# Interface substitutions in a minibinder against a Cellulophaga lipocalin

The target, a lipocalin family protein from Cellulophaga, possibly represented by a single domain, had the sequence: MKKLNVFTTLFVALTFFSCSSDDDSKKEVDYSALIIGEWNFKSQAVNGVNEEFPDECHKDFEYQTYKANGTYQQTEFENHSGNGCEEVTPSIGTWSVNDNILNLTSNGEGFIITLTKLDENTMIWDIDFDYDGDGTLDKYTQELTRKN

The starting 64-residue minibinder had the sequence: MEELREEVRKAKGMKEKLMILARYVVEGKITLEEAQEYFKEIVPEEKHPPFYYLKFLFYVPQQQ

Predicted complex (target, then binder):
Amino acid sequence: MKKLNVFTTLFVALTFFSCSSDDDSKKEVDYSALIIGEWNFKSQAVNGVNEEFPDECHKDFEYQTYKANGTYQQTEFENHSGNGCEEVTPSIGTWSVNDNILNLTSNGEGFIITLTKLDENTMIWDIDFDYDGDGTLDKYTQELTRKN
Amino acid sequence: MEELREEVRKAKGMKEKLMILARYVVEGKITLEEAQEYFKEIVPEEKHPPFYYLKFLFYVPQQQ
């Protein structure tokens, strides 16, 4: 029953879009089509402050895959022996996108993630969580680049 | 908790440790709050907890 209010971060949004009047009229961006493919990690931040990745295996080798059939996967690597990055069991789930909201699902429950930028080469997204247990949600941001 | 700590100690890497922790929450053997406390031991600040906490959350039933 611990359904506390993670939804409250929900509607961030809309209220900030005073810039919407610029009419590039042909720009009906289909985020669900753009997100398809593979994405490398580039940077991350907590409350706007840069957070280093744990190591090169996570930063340089891990990547996310979004398939057209709704499958999500993060291919993961660790250096268990000091002899280089080894692939470990991937994280697997499903995804869907509605407007700028990405839903990632594992075990039947899902994350609500805000896509703050998505184009052919760059994905930036925010999620709010209280990872340090102080009762205040922290804004965690990841920037990814399309893996070619 | 002693069983959990032993399983985590035997795990080869961080992914396994976090999946074990998440499983104990899913199975109702510990609460999410208990898991968050132990997470701090598994992932101290120098290991960049936010990156790993997002992975941990992916394995755990959400509060939605």

The site comprised the target's strands and adjoining loops, including a hydrophobic patch (Phe111, Trp125, Phe129, Tyr131, Tyr140), an acidic pair (Glu62, Glu76) near His58, and a polar edge (Ser91, Asn107). The binder met it with helix 4 and part of helix 2.

All structures and outcomes here were computed, and no affinity was measured. Each variant was made from, and compared with, the best design so far, called the incumbent.

## Helix 2 and the face of helix 4

Of the starting design and the Met14Lys variant, the starting design was by far the better predicted binder. Met14 had hydrogen-bonded to target Glu78 through its backbone, which lysine could also do, so the contacts did not explain why the variant could not be reliably placed.

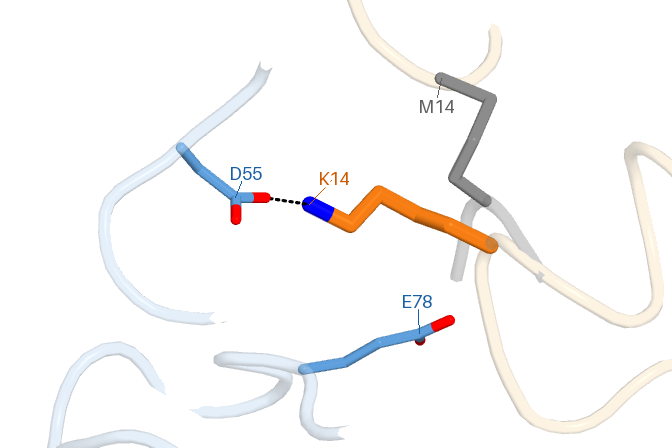
Met14Lys near target Asp55 and Glu78, with the old side chain gray, the new one orange and target residues blue. Dashes in these pictures mark polar contacts in a single prediction; only those that persist from model to model count as bonds in the text.

With Tyr53Phe, engagement was expected to be severely impaired. The tyrosine had rested against target Phe129 and Tyr131, and no dependable binding mode remained without its hydroxyl. That group seemingly mattered, although it had no identified hydrogen bond to the target.

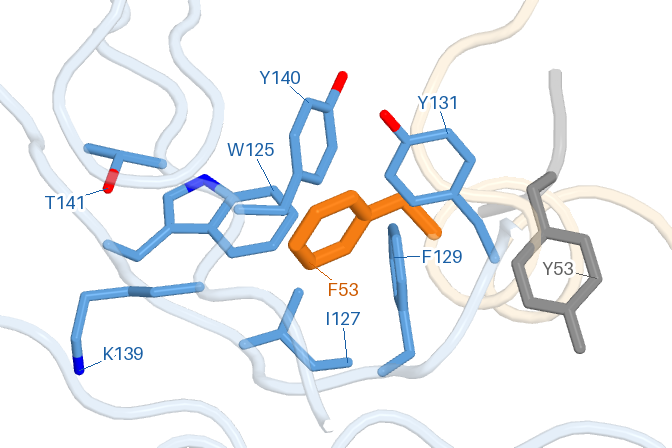
Tyr53Phe, laid onto the earlier design's pose, near target Phe129, Tyr131 and Tyr140.

The modelled binding of Lys55Tyr/Gln62Pro fell far below the incumbent's. Lys55 had formed salt bridges with target Glu62 and Glu76 and a hydrogen bond with His58, whereas Gln62 had only grazed the target. The variant's position became uncertain, perhaps through the lost charge, a helix disturbed by proline, or both.

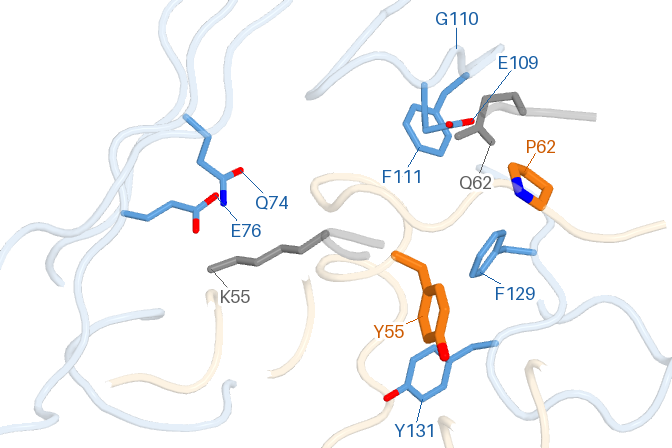
Lys55Tyr/Gln62Pro near target Gln74, Glu76, Glu109 and Phe111.

Between Phe51Leu/Tyr52Glu and the incumbent, prediction strongly favored the incumbent. Leucine kept target Phe53 and His58 but lost Phe41, Gln44 and Pro54. Glutamate retained the tyrosine's hydrogen bond to target His58 without its packing, and binder Phe58 also lost contacts. Neither substitution was tested alone.

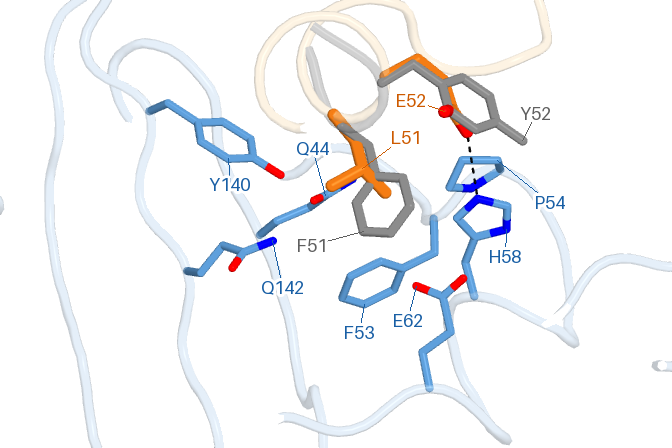
Phe51Leu/Tyr52Glu near target Phe53, Pro54 and His58.

Tyr59Arg was predicted to weaken engagement greatly. Arginine preserved the hydrogen bonds to target Ser91 and Asn107, but the binder shifted, losing contacts with target Glu51 and Phe53. The aromatic ring may have helped seat the helix in a way a flexible, charged chain could not.

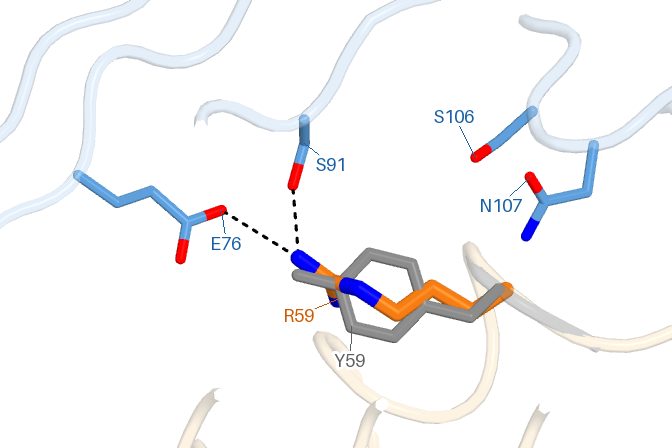
Tyr59Arg near target Glu76, Ser91 and Asn107.

## The two ends of helix 4

Pro50Val/Pro61Leu outperformed the starting design in predicted binding and became the incumbent. Val50 kept the proline's packing and added a backbone hydrogen bond to target Tyr131. Leu61 lay against target Glu109 and Gly110, where proline had made little contact, and the backbones of binder residues 61, 62 and 64 bonded to target Asn107. Replacing proline frees a backbone amide and relaxes the chain, which may have helped at either position.

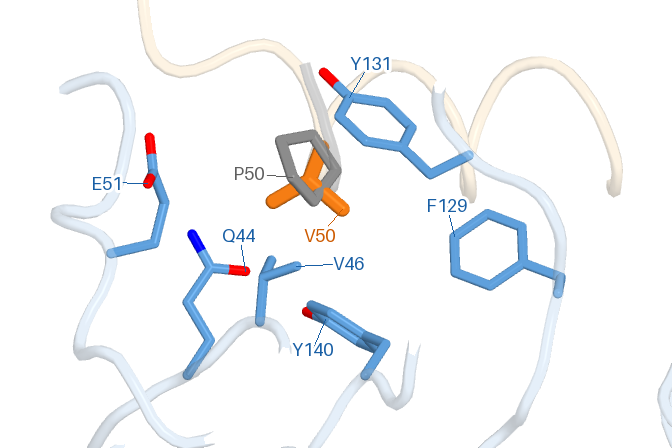
Pro50Val near target Val46, Glu51, Tyr131 and Tyr140.

Neither Gln62Glu nor the incumbent was clearly the better predicted binder, so glutamine stayed. Glutamate still lay against target Ser91 and kept the backbone bond to Asn107, exchanging a hydrogen bond to Ser91 for one to the target's Ile92 backbone, apparently an even trade.

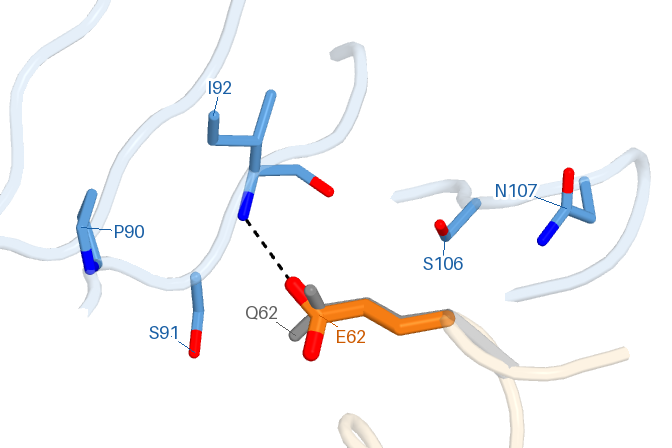
Gln62Glu near target Ser91, Ile92 and Asn107.

With Glu27Pro/Val50Ala, engagement was expected to be preserved, and the incumbent stood. Position 27 had no lasting target contact. Alanine gave up target Val46, Glu51 and the bond to Tyr131, but packed against Phe129, Tyr131 and Tyr140, suggesting that valine's bulk was dispensable.

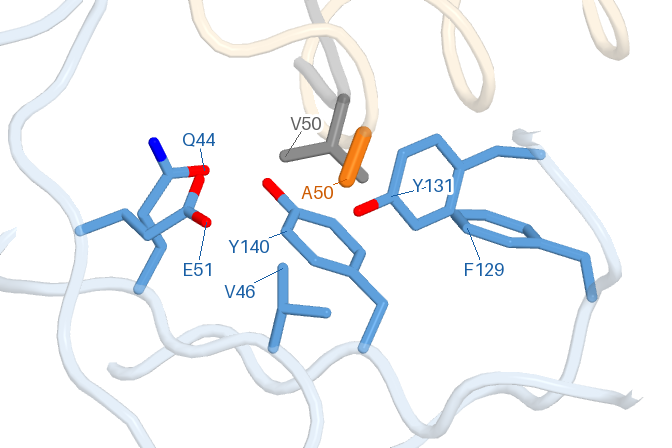
Val50Ala near target Val46, Phe129, Tyr131 and Tyr140.

## The scaffold and the middle of the interface

The computed binding of Ile30Val paralleled the incumbent's, and it was not adopted. Neither side chain at this loop position steadily touched the target, so removing a methyl group presumably left the interface undisturbed.

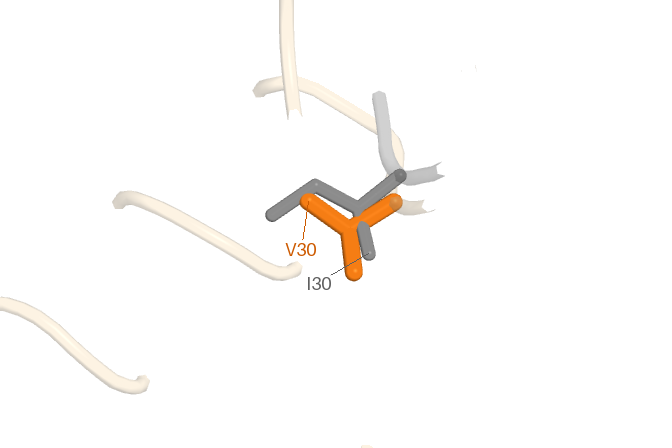
Ile30Val, with no target residue close enough to be drawn.

Prediction did not separate Val25His from the incumbent, which remained. Neither residue held a stable target contact, and binder His48 lost its packing against target Pro54 and Phe53 at no evident cost.

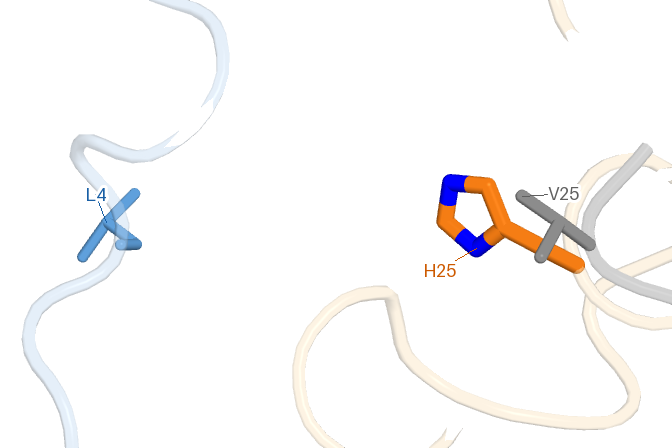
Val25His near target Leu4.

Phe51Val was expected to leave engagement about unchanged and was not kept. Phenylalanine had reached target Phe41, Gln44, Phe53, Pro54 and His58, while valine reached only Pro54. New packing elsewhere, including binder Leu54 against target Phe111, may have compensated. This tolerance cast suspicion on Tyr52Glu in the earlier pair, although both the background and the residue at 51 differed.

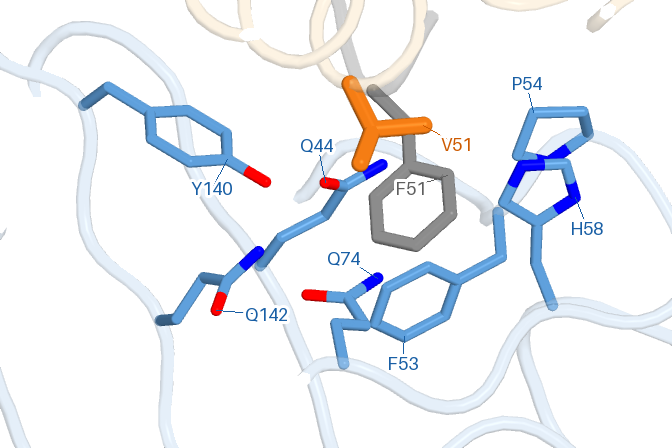
Phe51Val near target Gln44, Phe53, Pro54 and His58.

Val26Ala/Lys55Tyr greatly underperformed the incumbent in modelled binding. No trustworthy arrangement of the complex emerged. Val26 had made no steady target contact, so the loss of lysine's salt bridges was the likelier cause, though an effect on the binder's fold could not be excluded.

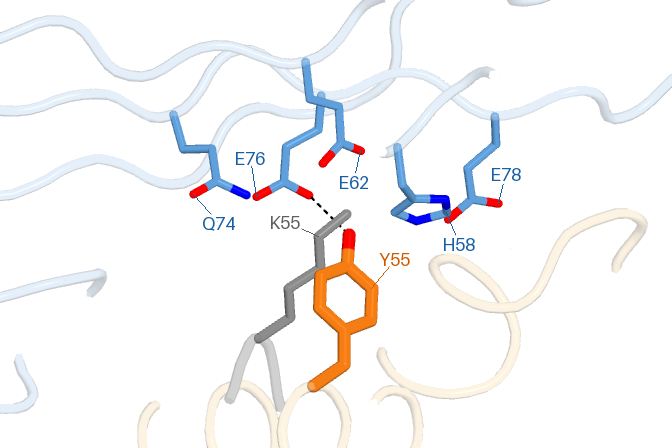
Lys55Tyr near target His58, Glu62 and Glu76.

Of Lys55Gln and the incumbent, the better predicted binder was the incumbent. Neutral glutamine merely brushed target Glu62, Gln74 and Glu76, forfeiting the salt bridges and the bond to His58. This single substitution supported the inference that the acidic pair favored a positive partner.

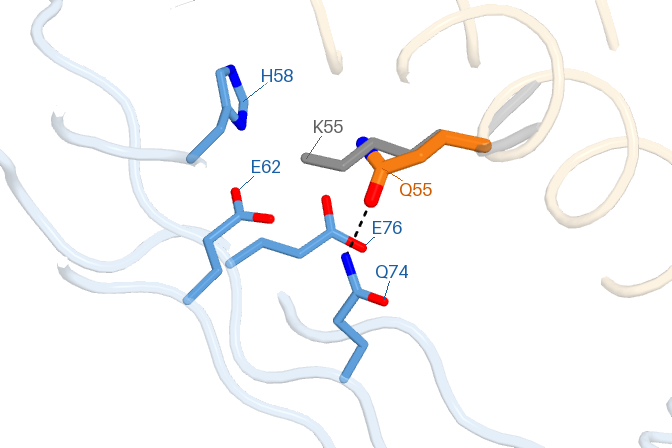
Lys55Gln near target His58, Glu62, Gln74 and Glu76.

## The polar edge and the hydrophobic patch

With Gln62Val, engagement was expected to be impaired. Valine lost the bonds to target Ser91 and Asn107 and only skimmed Ile92 and Ser106, while binder Leu61 also lost its bond to target Asn107. A short, branched, nonpolar side chain seemed poorly suited to this edge.

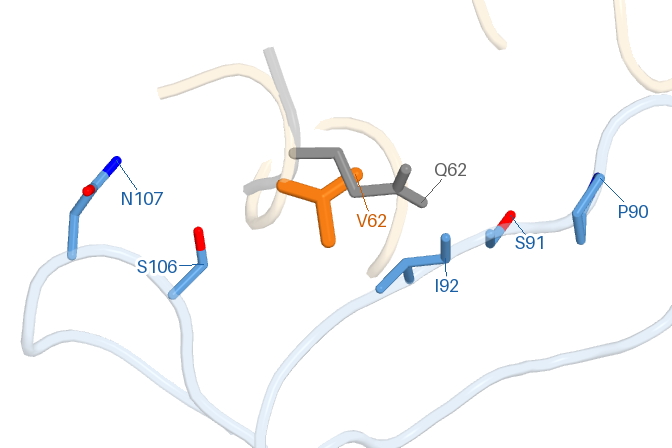
Gln62Val near target Ser91, Ile92 and Asn107.

The predicted binding of Lys15Arg/Leu54Val fell below the incumbent's. Arginine kept the salt bridge to target Glu76 and added hydrogen bonds to Pro90 and Ser91. Valine retained target Phe129 and Tyr140 and gained Phe111. Apart from binder Val50 losing its bond to target Tyr131, the contacts offered little explanation, and neither substitution could be singled out.

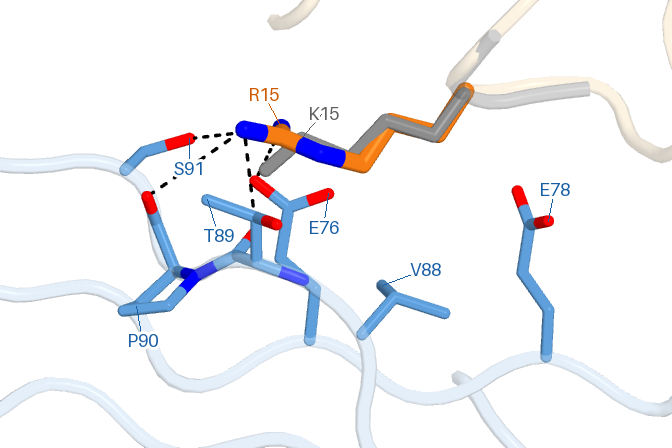
Lys15Arg near target Glu76, Thr89, Pro90 and Ser91.

Between Val25Asn/Val60Ser and the incumbent, prediction favored neither, and both valines stayed. These positions lacked persistent target contacts before and after, which probably explained their tolerance of polar residues.

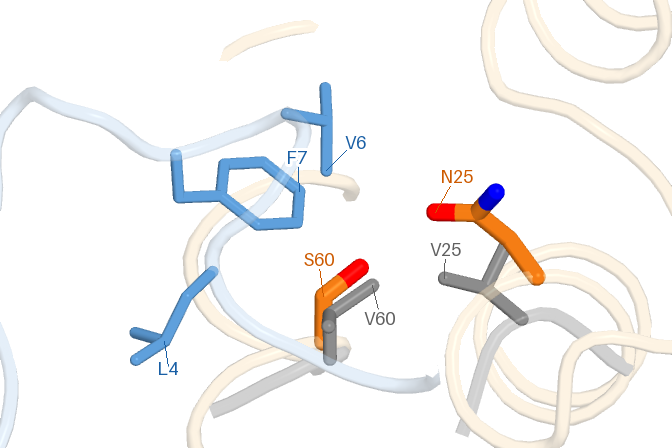
Val25Asn/Val60Ser near target Leu4, Val6 and Phe7.

Leu54Ile/Gln62His was predicted to weaken engagement. Isoleucine packed against target Phe129 and Tyr140 as leucine had. Histidine bonded to the target's Ile92 backbone but lost the bonds to Ser91 and Asn107. Since the tolerated Gln62Glu had kept the Asn107 bond, that loss was a plausible cause, as was the beta-branching at position 54 shared with Leu54Val.

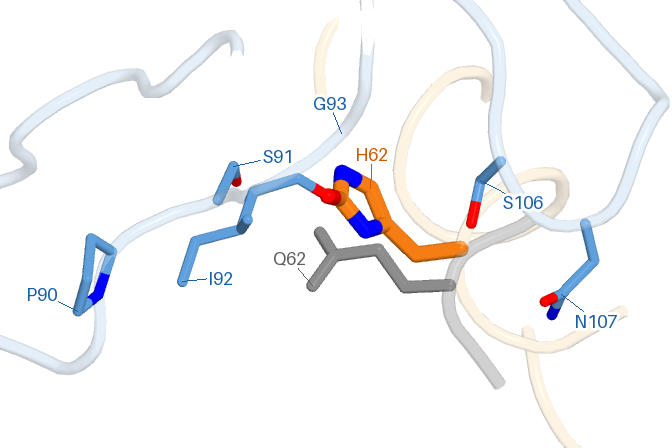
Gln62His near target Ser91, Ile92 and Asn107.

## The rim of the interface

Gly13Ala/Gln64Asn matched the incumbent in computed binding and was not carried forward. Alanine packed against target His80, which glycine had scarcely reached, and asparagine kept the backbone bond to target Asn107 while adding a bond to Glu109. These loop contacts may have been too exposed to contribute much.

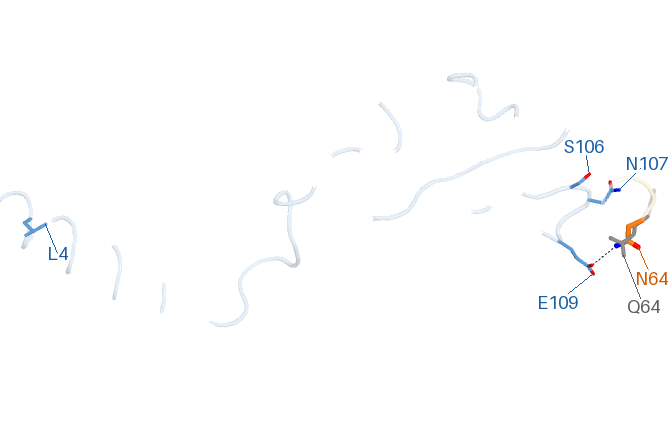
Gln64Asn near target Ser106, Asn107 and Glu109.

Of Pro49Leu and the incumbent, the better predicted binder was the variant, which was retained. Leucine lay against target Tyr131 as proline had, but Gln36 and Lys40 in binder helix 3 gained hydrogen bonds to the backbones of target Asp130 and Asp132. Binder His48 meanwhile lost contacts with target residues 51 to 53. The benefit may therefore have been indirect, arising from a closer approach of helix 3.

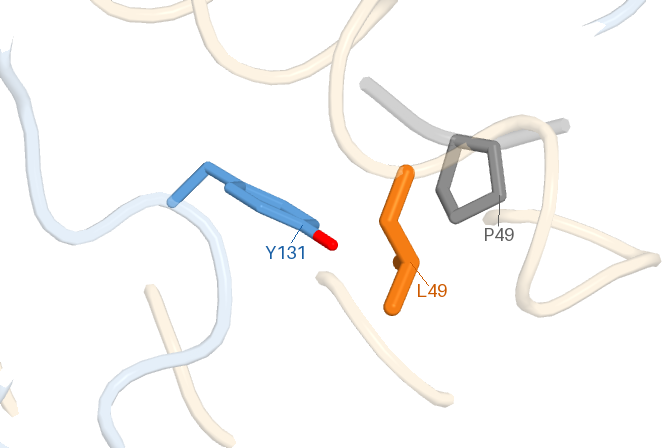
Pro49Leu near target Tyr131.

## The interface as a whole

The best design carried Pro49Leu/Pro50Val/Pro61Leu, had a confidently modelled interface, and was predicted to bind far better than the start. Its sequence was: MEELREEVRKAKGMKEKLMILARYVVEGKITLEEAQEYFKEIVPEEKHLVFYYLKFLFYVLQQQ

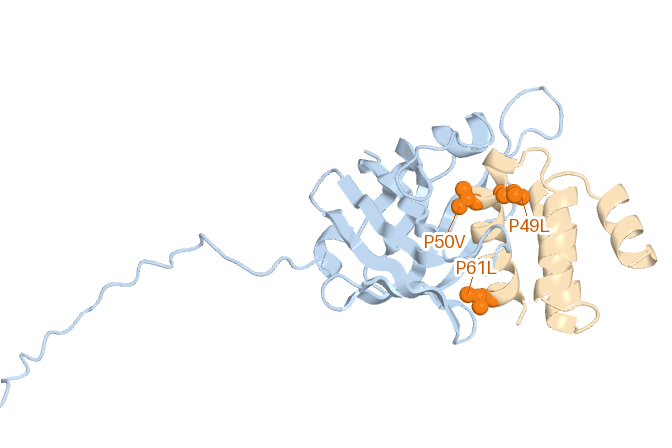
The final complex, with the target pale blue, the binder pale orange and side chains differing from the start as orange spheres.

The predictions favored a binder with lysine at 55 facing target Glu62 and Glu76, and tyrosines at 53 and 59. Less directly, they supported an aromatic residue at 52 beside target His58 and leucine at 54 on the hydrophobic patch. Binder Lys15, Leu57 and Phe58 also carried contacts but were never changed alone. At 62, glutamine or glutamate suited the polar edge, and leucine, valine and leucine at 49, 50 and 61 were collectively preferred to prolines.

The substitutions to avoid, by these predictions, were those that removed the charge at 55 or introduced lysine at 14, phenylalanine at 53, arginine at 59 or valine at 62. Smaller side chains at 50 and 51, and most changes away from the interface, were tolerated without predicted gain.